An antibody Fv against a Lachnospiraceae DUF1292 domain-containing protein

The starting design was an antibody Fv that sat across the strands and helices of a DUF1292 domain-containing protein from Lachnospiraceae. All complexes were modelled, and the binding outcomes were predicted from them, not measured.

Target: MTLIELQKRLSTENHIIGSLQVECGKRTEVPDIIGIYEENGVFYVYDTNDRGGVVILDEGAEEEMTEALYRRVLKVEKRYLKKRNNI

Starting design: VH: QVQLVQSGAEVKKPGSSVKVSCKASGGNFKVLASSWVRQAPGQGLEYLGWISLPYGLTKYNEKFKGRVTITADKSTSTAYMELSSLRSEDTAVYYCARLLLYGTRILVAGKYWGQGTMVTVSS VL: DVVMTQSPLSLPVTLGQPASISCRSSQSLLDSDGDTQLYWFQQRPGQSPRRLIYKASNRSSGVPDRFSGSGSGTDFTLKISRVEAEDVGVYYCMQAIQAILTFGQGTKLEIK

Computed backbone of the complex, before any changes:
Amino acid sequence: MTLIELQKRLSTENHIIGSLQVECGKRTEVPDIIGIYEENGVFYVYDTNDRGGVVILDEGAEEEMTEALYRRVLKVEKRYLKKRNNI
Amino acid sequence: QVQLVQSGAEVKKPGSSVKVSCKASGGNFKVLASSWVRQAPGQGLEYLGWISLPYGLTKYNEKFKGRVTITADKSTSTAYMELSSLRSEDTAVYYCARLLLYGTRILVAGKYWGQGTMVTVSS
Amino acid sequence: DVVMTQSPLSLPVTLGQPASISCRSSQSLLDSDGDTQLYWFQQRPGQSPRRLIYKASNRSSGVPDRFSGSGSGTDFTLKISRVEAEDVGVYYCMQAIQAILTFGQGTKLEIK
Repeated sequence: MTLIELQKRLSTENHIIGSLQVECGKRTEVPDIIGIYEENGVFYVYDTNDRGGVVILDEGAEEEMTEALYRRVLKVEKRYLKKRNNI
Repeated sequence: QVQLVQSGAEVKKPGSSVKVSCKASGGNFKVLASSWVRQAPGQGLEYLGWISLPYGLTKYNEKFKGRVTITADKSTSTAYMELSSLRSEDTAVYYCARLLLYGTRILVAGKYWGQGTMVTVSS
Repeated sequence: DVVMTQSPLSLPVTLGQPASISCRSSQSLLDSDGDTQLYWFQQRPGQSPRRLIYKASNRSSGVPDRFSGSGSGTDFTLKISRVEAEDVGVYYCMQAIQAILTFGQGTKLEIK
């Protein structure tokens, strides 16, 4: 999918991921972010840690990296929902 | 798109050294790791080590006992692998490849490879 | 070191038939993020390795859907649903659970 399609899909699907925020198209060092951005013709999937660092999780073409970010959102949601069920 | 372009083939005598370059284009060279793999004729793939630019770390396969040195030049987006004290069994194609790391933990491997550099060690 | 063992080492296949390659690791490839650090590569004659599968079951971009990876823990399989002429080459599994990566011995796929 394209970056615009990813952003639209995430805004409509209401994933339950706690305080985590998704950034489409921008690299940021703000804590609690998972995101995707482009640099020099390559797309990067990243997250931010609680120490203000950016960790690059994957690299590639737009279609591949938008799918990778989407799968990561689903993985975080599954983990978050599993925690709630163990209360 | 990432491209990795390696230096040309080399013929070396035993006891000498070889230094292979791997120039990256596309993306951001400084946020990634560069790794090296070799393949002797008719043989499998063997890992040499890597350099991580974000963390300033190197890791080497102990099989080579300090004969391998991996370096990088951020200004030219180029990684280097040097193998010293060459022996005939070091005859192989040498490949560079990209890694994504967090510290020393590998996150994703093997997406981009160089074209390979043939190194022949003979007297 | 993590030892990766492939079988078979030689795989003659008739065009259009399925193929299956097994890979076994000497220890679990599950990492702390819950990802299985198992990769499959194809090396066509005279070419660099090409990643087919990453993290056990994810197909890389541009890889035909006739290729699939499965398995967990220490036992993994690469399947080709219908072998085509361009599939000739050597297939390697690789672990990335430790900082020094290791490969299987390779499986040479040939057309009968």

Numbering runs sequentially along each chain. VH covered the strands: its N-terminus and CDR-H1 met target E39 to Y44, while CDR-H3 lay along V55 to E59 and reached E64. VL faced the helical surface, with CDR-L1 beside target K75 and R79 and framework Y54 hydrogen-bonded to R71. Each trial changed the parent, meaning the best design up to that point.

Trial 1. With the parent as the baseline, VH G27Q lowered predicted affinity. This CDR-H1 glycine had made backbone hydrogen bonds with target loop residue N40. The variant could not be placed reliably, but glycine may allow a close approach that a side chain hinders.

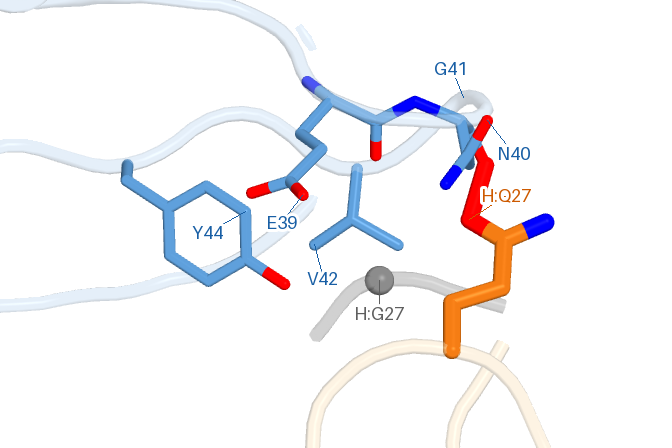
VH G27Q near target E39, N40 and Y44, with the old residue gray, the new one orange and the target's residues blue. Dashes in these pictures mark polar contacts in a single prediction; a bond that most other predictions lack is treated as absent in the text.

Trial 2. With VH L100Y, the Fv was predicted to bind much like the parent, which was retained. In CDR-H3, leucine had rested on target I56 and D58; tyrosine covered L57 to E59 and hydrogen-bonded to E59. Salt bridges formed elsewhere, but CDR-H1 lost hydrogen bonds to target E39 and N40, so gains and losses may have cancelled.

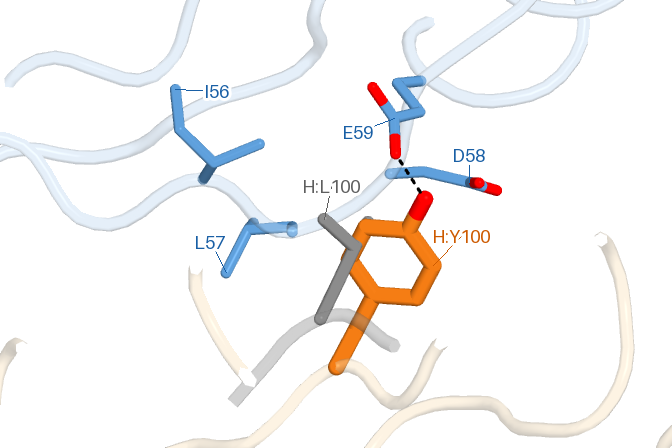
VH L100Y beside target I56, L57, D58 and E59.

Trial 3. Introduced into the parent, VH L100R produced a large loss in predicted binding. No dependable model emerged. Although target D58 and E59 were nearby, a charged group probably suited leucine's place against hydrophobic I56 poorly.

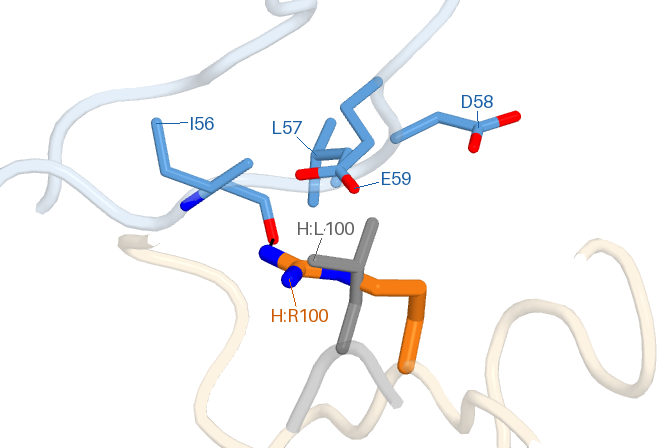
VH L100R with target residues I56 to E59.

Trial 4. Relative to the parent, VH K111Y sharply lowered computed affinity. The CDR-H3 lysine had lain against target E59 and formed a salt bridge with E64. Tyrosine's placement was uncertain, but a neutral ring cannot supply that charge pair, which likely mattered.

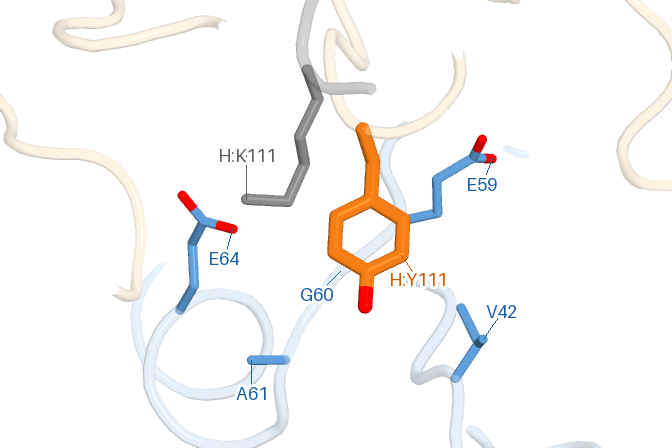
VH K111Y near target E59, G60 and E64.

Trial 5. The VH Y102M variant was predicted to bind more loosely. Tyrosine had covered target V55, and the variant's geometry was unresolved. A flexible methionine may be a poor substitute for a broad ring on this strand.

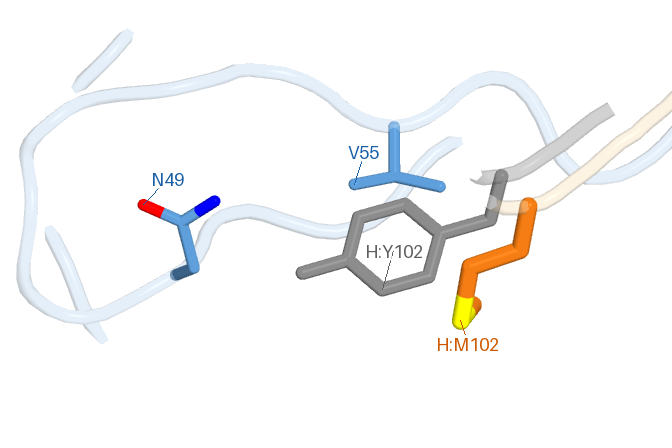
VH Y102M with target N49 and V55.

Trial 6. Placed in the parent, VH L107E caused a large drop in modelled binding. The leucine had made a hydrophobic contact with target L57. No convincing arrangement was found for glutamate, whose carboxylate would presumably be costly to bury there.

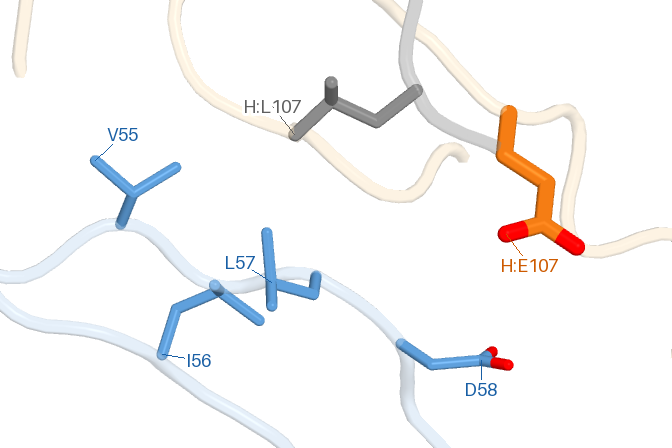
VH L107E laid onto the parent's pose, beside target V55 to D58.

Trial 7. Against the parent, VH L100I raised predicted affinity and was carried forward. Isoleucine kept the contact with target I56 and exchanged D58 for L57 and E59, while VH L32 settled against target Y44. Given the tyrosine and arginine results, the site seemed to prefer an uncharged side chain, with a compact, beta-branched one fitting best.

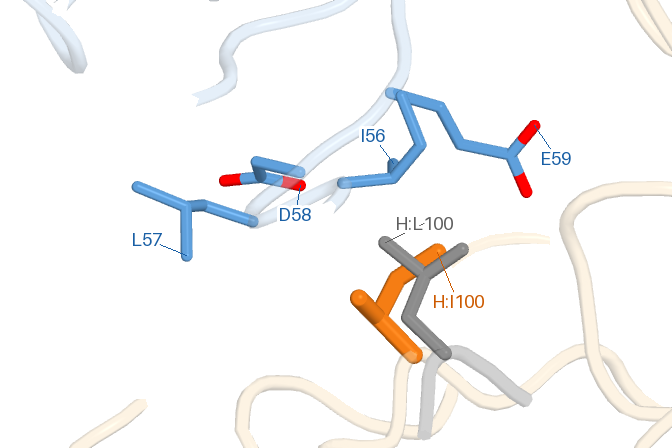
VH L100I alongside target I56, L57, D58 and E59.

Trial 8. With VH G27M, the Fv was expected to bind far more loosely than the new parent. Glycine's hydrogen bonds with target N40 gave way to an ill-defined complex. A nonpolar side chain had now fared poorly as well as a polar one, suggesting a constraint of space or backbone shape.

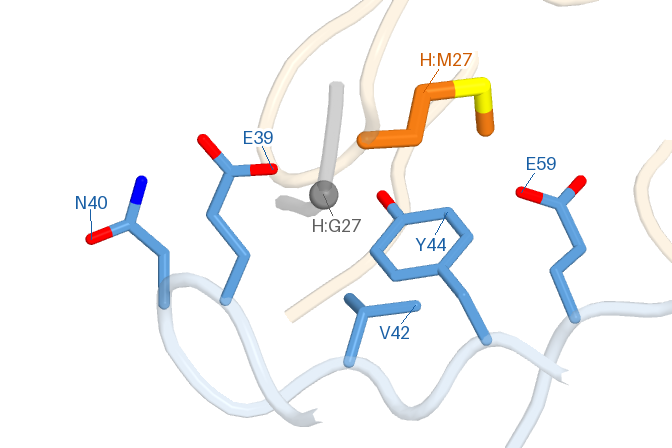
VH G27M near target E39, N40, V42 and Y44.

Trial 9. Introducing VH N28K produced a loss in predicted binding. Asparagine had hydrogen-bonded to target E39; lysine made a salt bridge there, leaned on Y37 and Y44, and kept the backbone hydrogen bond to Y44. However, VH G27 lost its bonds to target N40, and VH L32 its packing on Y44. The new charge pair apparently did not repay the disturbance to CDR-H1.

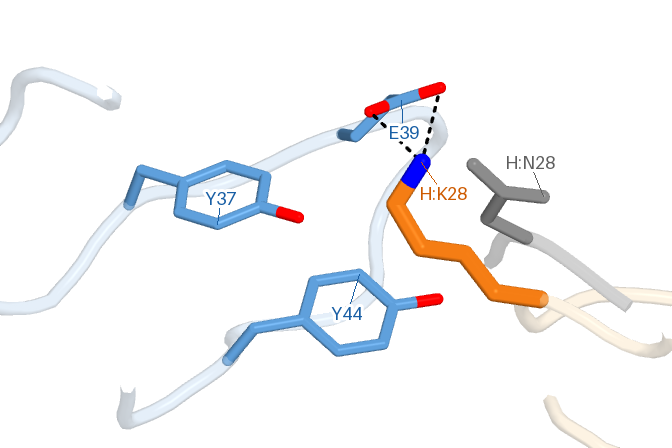
VH N28K among target Y37, E39 and Y44.

Trial 10. Compared with the parent, VL D33G reduced computed affinity. This CDR-L1 aspartate had shared a backbone hydrogen bond with target K75. The variant's pose was unreliable, but glycine removed a negative charge beside a basic surface and may also have loosened the loop.

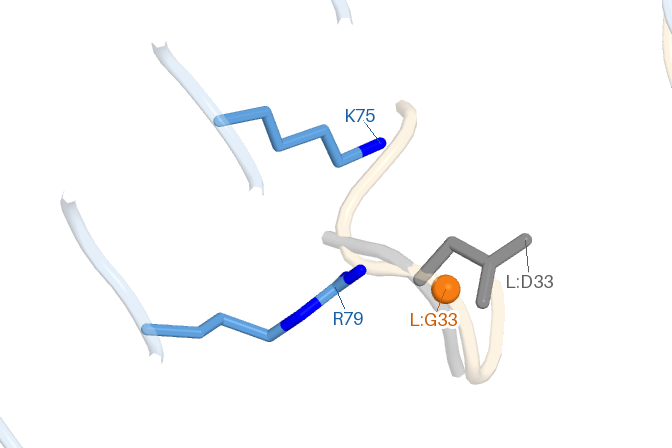
VL D33G laid onto the parent's pose, near target K75 and R79.

Trial 11. The VL D35W variant was predicted to bind much more weakly. Aspartate had formed a salt bridge with target K75. Tryptophan gave no trustworthy model, so lost charge and added bulk both remained plausible causes.

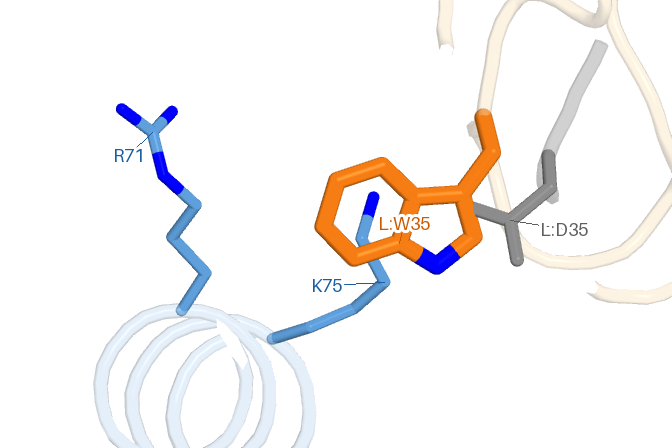
VL D35W with target R71 and K75.

Trial 12. In the parent, VH K111E brought a large loss in predicted binding. It put an acid where lysine had met target E59 and E64. The complex was poorly defined, but repulsion seemed likely, and together with K111Y the result argued for a positive charge here.

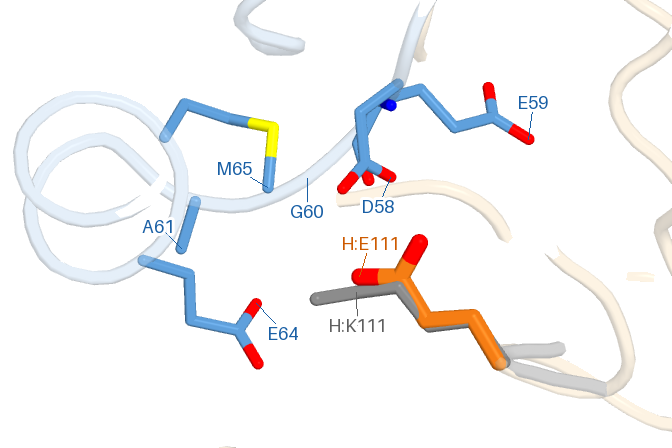
VH K111E laid onto the parent's pose, near target D58, E59 and E64.

Trial 13. Taking the parent as the baseline, VH G27D lowered modelled affinity. Unlike glycine at target N40, aspartate found no stable partner. VH N28 and L32 also lost contacts with target Y44, and VL D33 its hydrogen bond to K75. All three replacements thus pointed to a need for glycine.

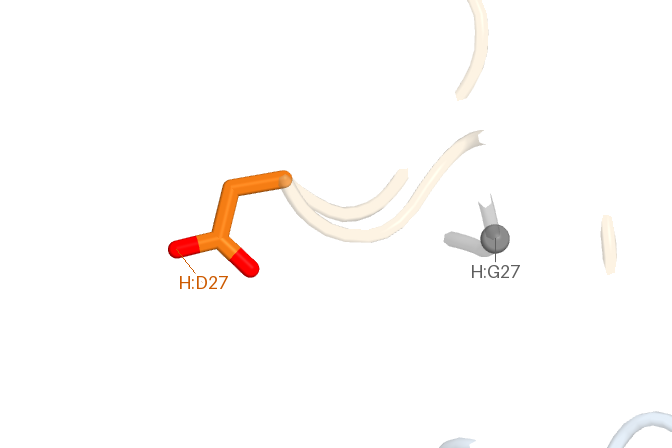
VH G27D, with the parent laid onto the new pose and no target residue close enough to draw.

Trial 14. With VL N58I, the Fv was predicted to bind more tightly, and it became the parent. The CDR-L2 asparagine had only grazed target R71, whereas isoleucine packed against it, although VH L32 eased off target Y44. Arginine's aliphatic stem can support a nonpolar partner, which may explain the gain.

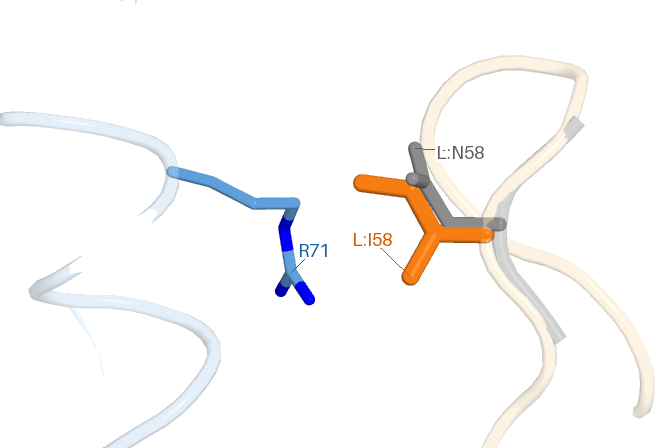
VL N58I beside target R71.

Trial 15. Added to the parent, VL G34E produced a gain in computed binding and was kept. Glycine had scarcely reached target K75; glutamate formed a salt bridge with R79, and neighbouring VL D33 gained one too. Three consecutive acids in CDR-L1 appeared to complement this basic helical surface.

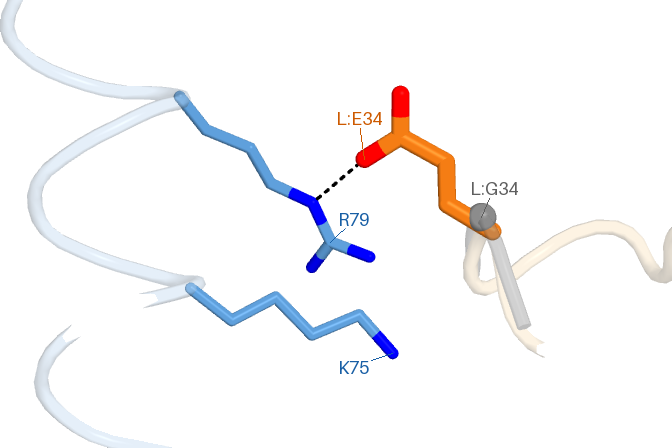
VL G34E with target K75 and R79.

Trial 16. Relative to the parent, VH L32V raised predicted affinity and was retained. Both leucine and valine merely brushed target Y44 and E59, so their own contacts did not explain the result. Adjacent VH V31 gained packing on target Y44, perhaps because the smaller neighbour let CDR-H1 settle.

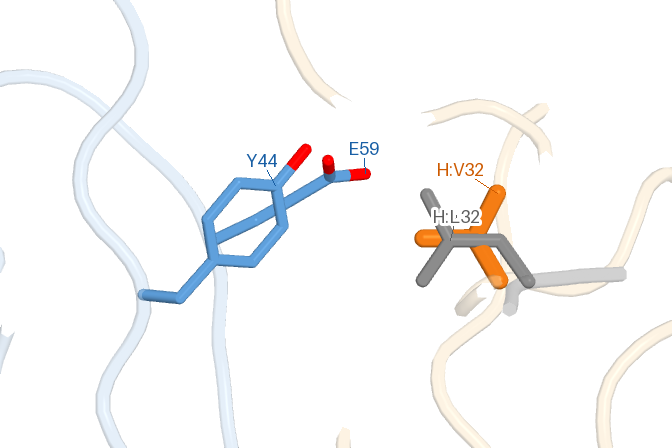
VH L32V near target Y44 and E59.

The best design of the series combined VH L32V/L100I with VL G34E/N58I. Its predicted binding was far better than the start's, and its interface was modelled with confidence.

Final design: VH: QVQLVQSGAEVKKPGSSVKVSCKASGGNFKVVASSWVRQAPGQGLEYLGWISLPYGLTKYNEKFKGRVTITADKSTSTAYMELSSLRSEDTAVYYCARLILYGTRILVAGKYWGQGTMVTVSS VL: DVVMTQSPLSLPVTLGQPASISCRSSQSLLDSDEDTQLYWFQQRPGQSPRRLIYKASIRSSGVPDRFSGSGSGTDFTLKISRVEAEDVGVYYCMQAIQAILTFGQGTKLEIK

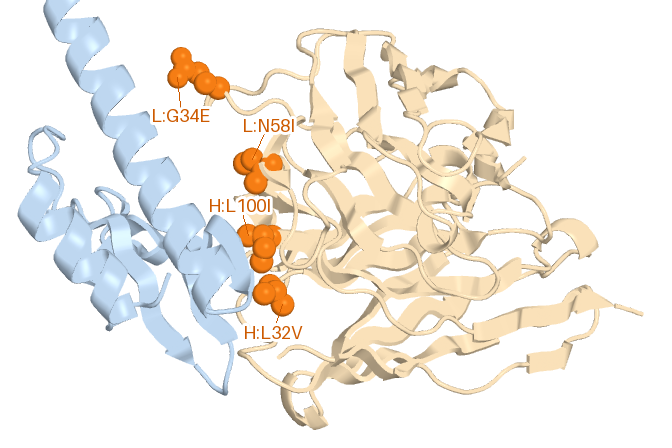
The final complex, with the target pale blue, the binder pale orange and side chains that differ from the start as orange spheres.

Along the target's V55 to E59 strand, the predictions favored uncharged packing from CDR-H3: isoleucine at VH 100, tyrosine at 102 and leucine at 107. Beside these, positive charges met the target's acids, with VH K111 at E64 and VH R98, which was never varied, at E59. Near target E39 to Y44, they favored glycine at VH 27, asparagine at 28 and the smaller valine at 32. On the helical side, they favored acids at VL 33 to 35 facing target K75 and R79, and a nonpolar isoleucine at VL 58 against R71. The changes to avoid were adding a side chain at VH 27, putting charge at VH 100 or 107, giving up the salt bridges of VH K111 or VL D35, and gaining one contact at the expense of the surrounding loop.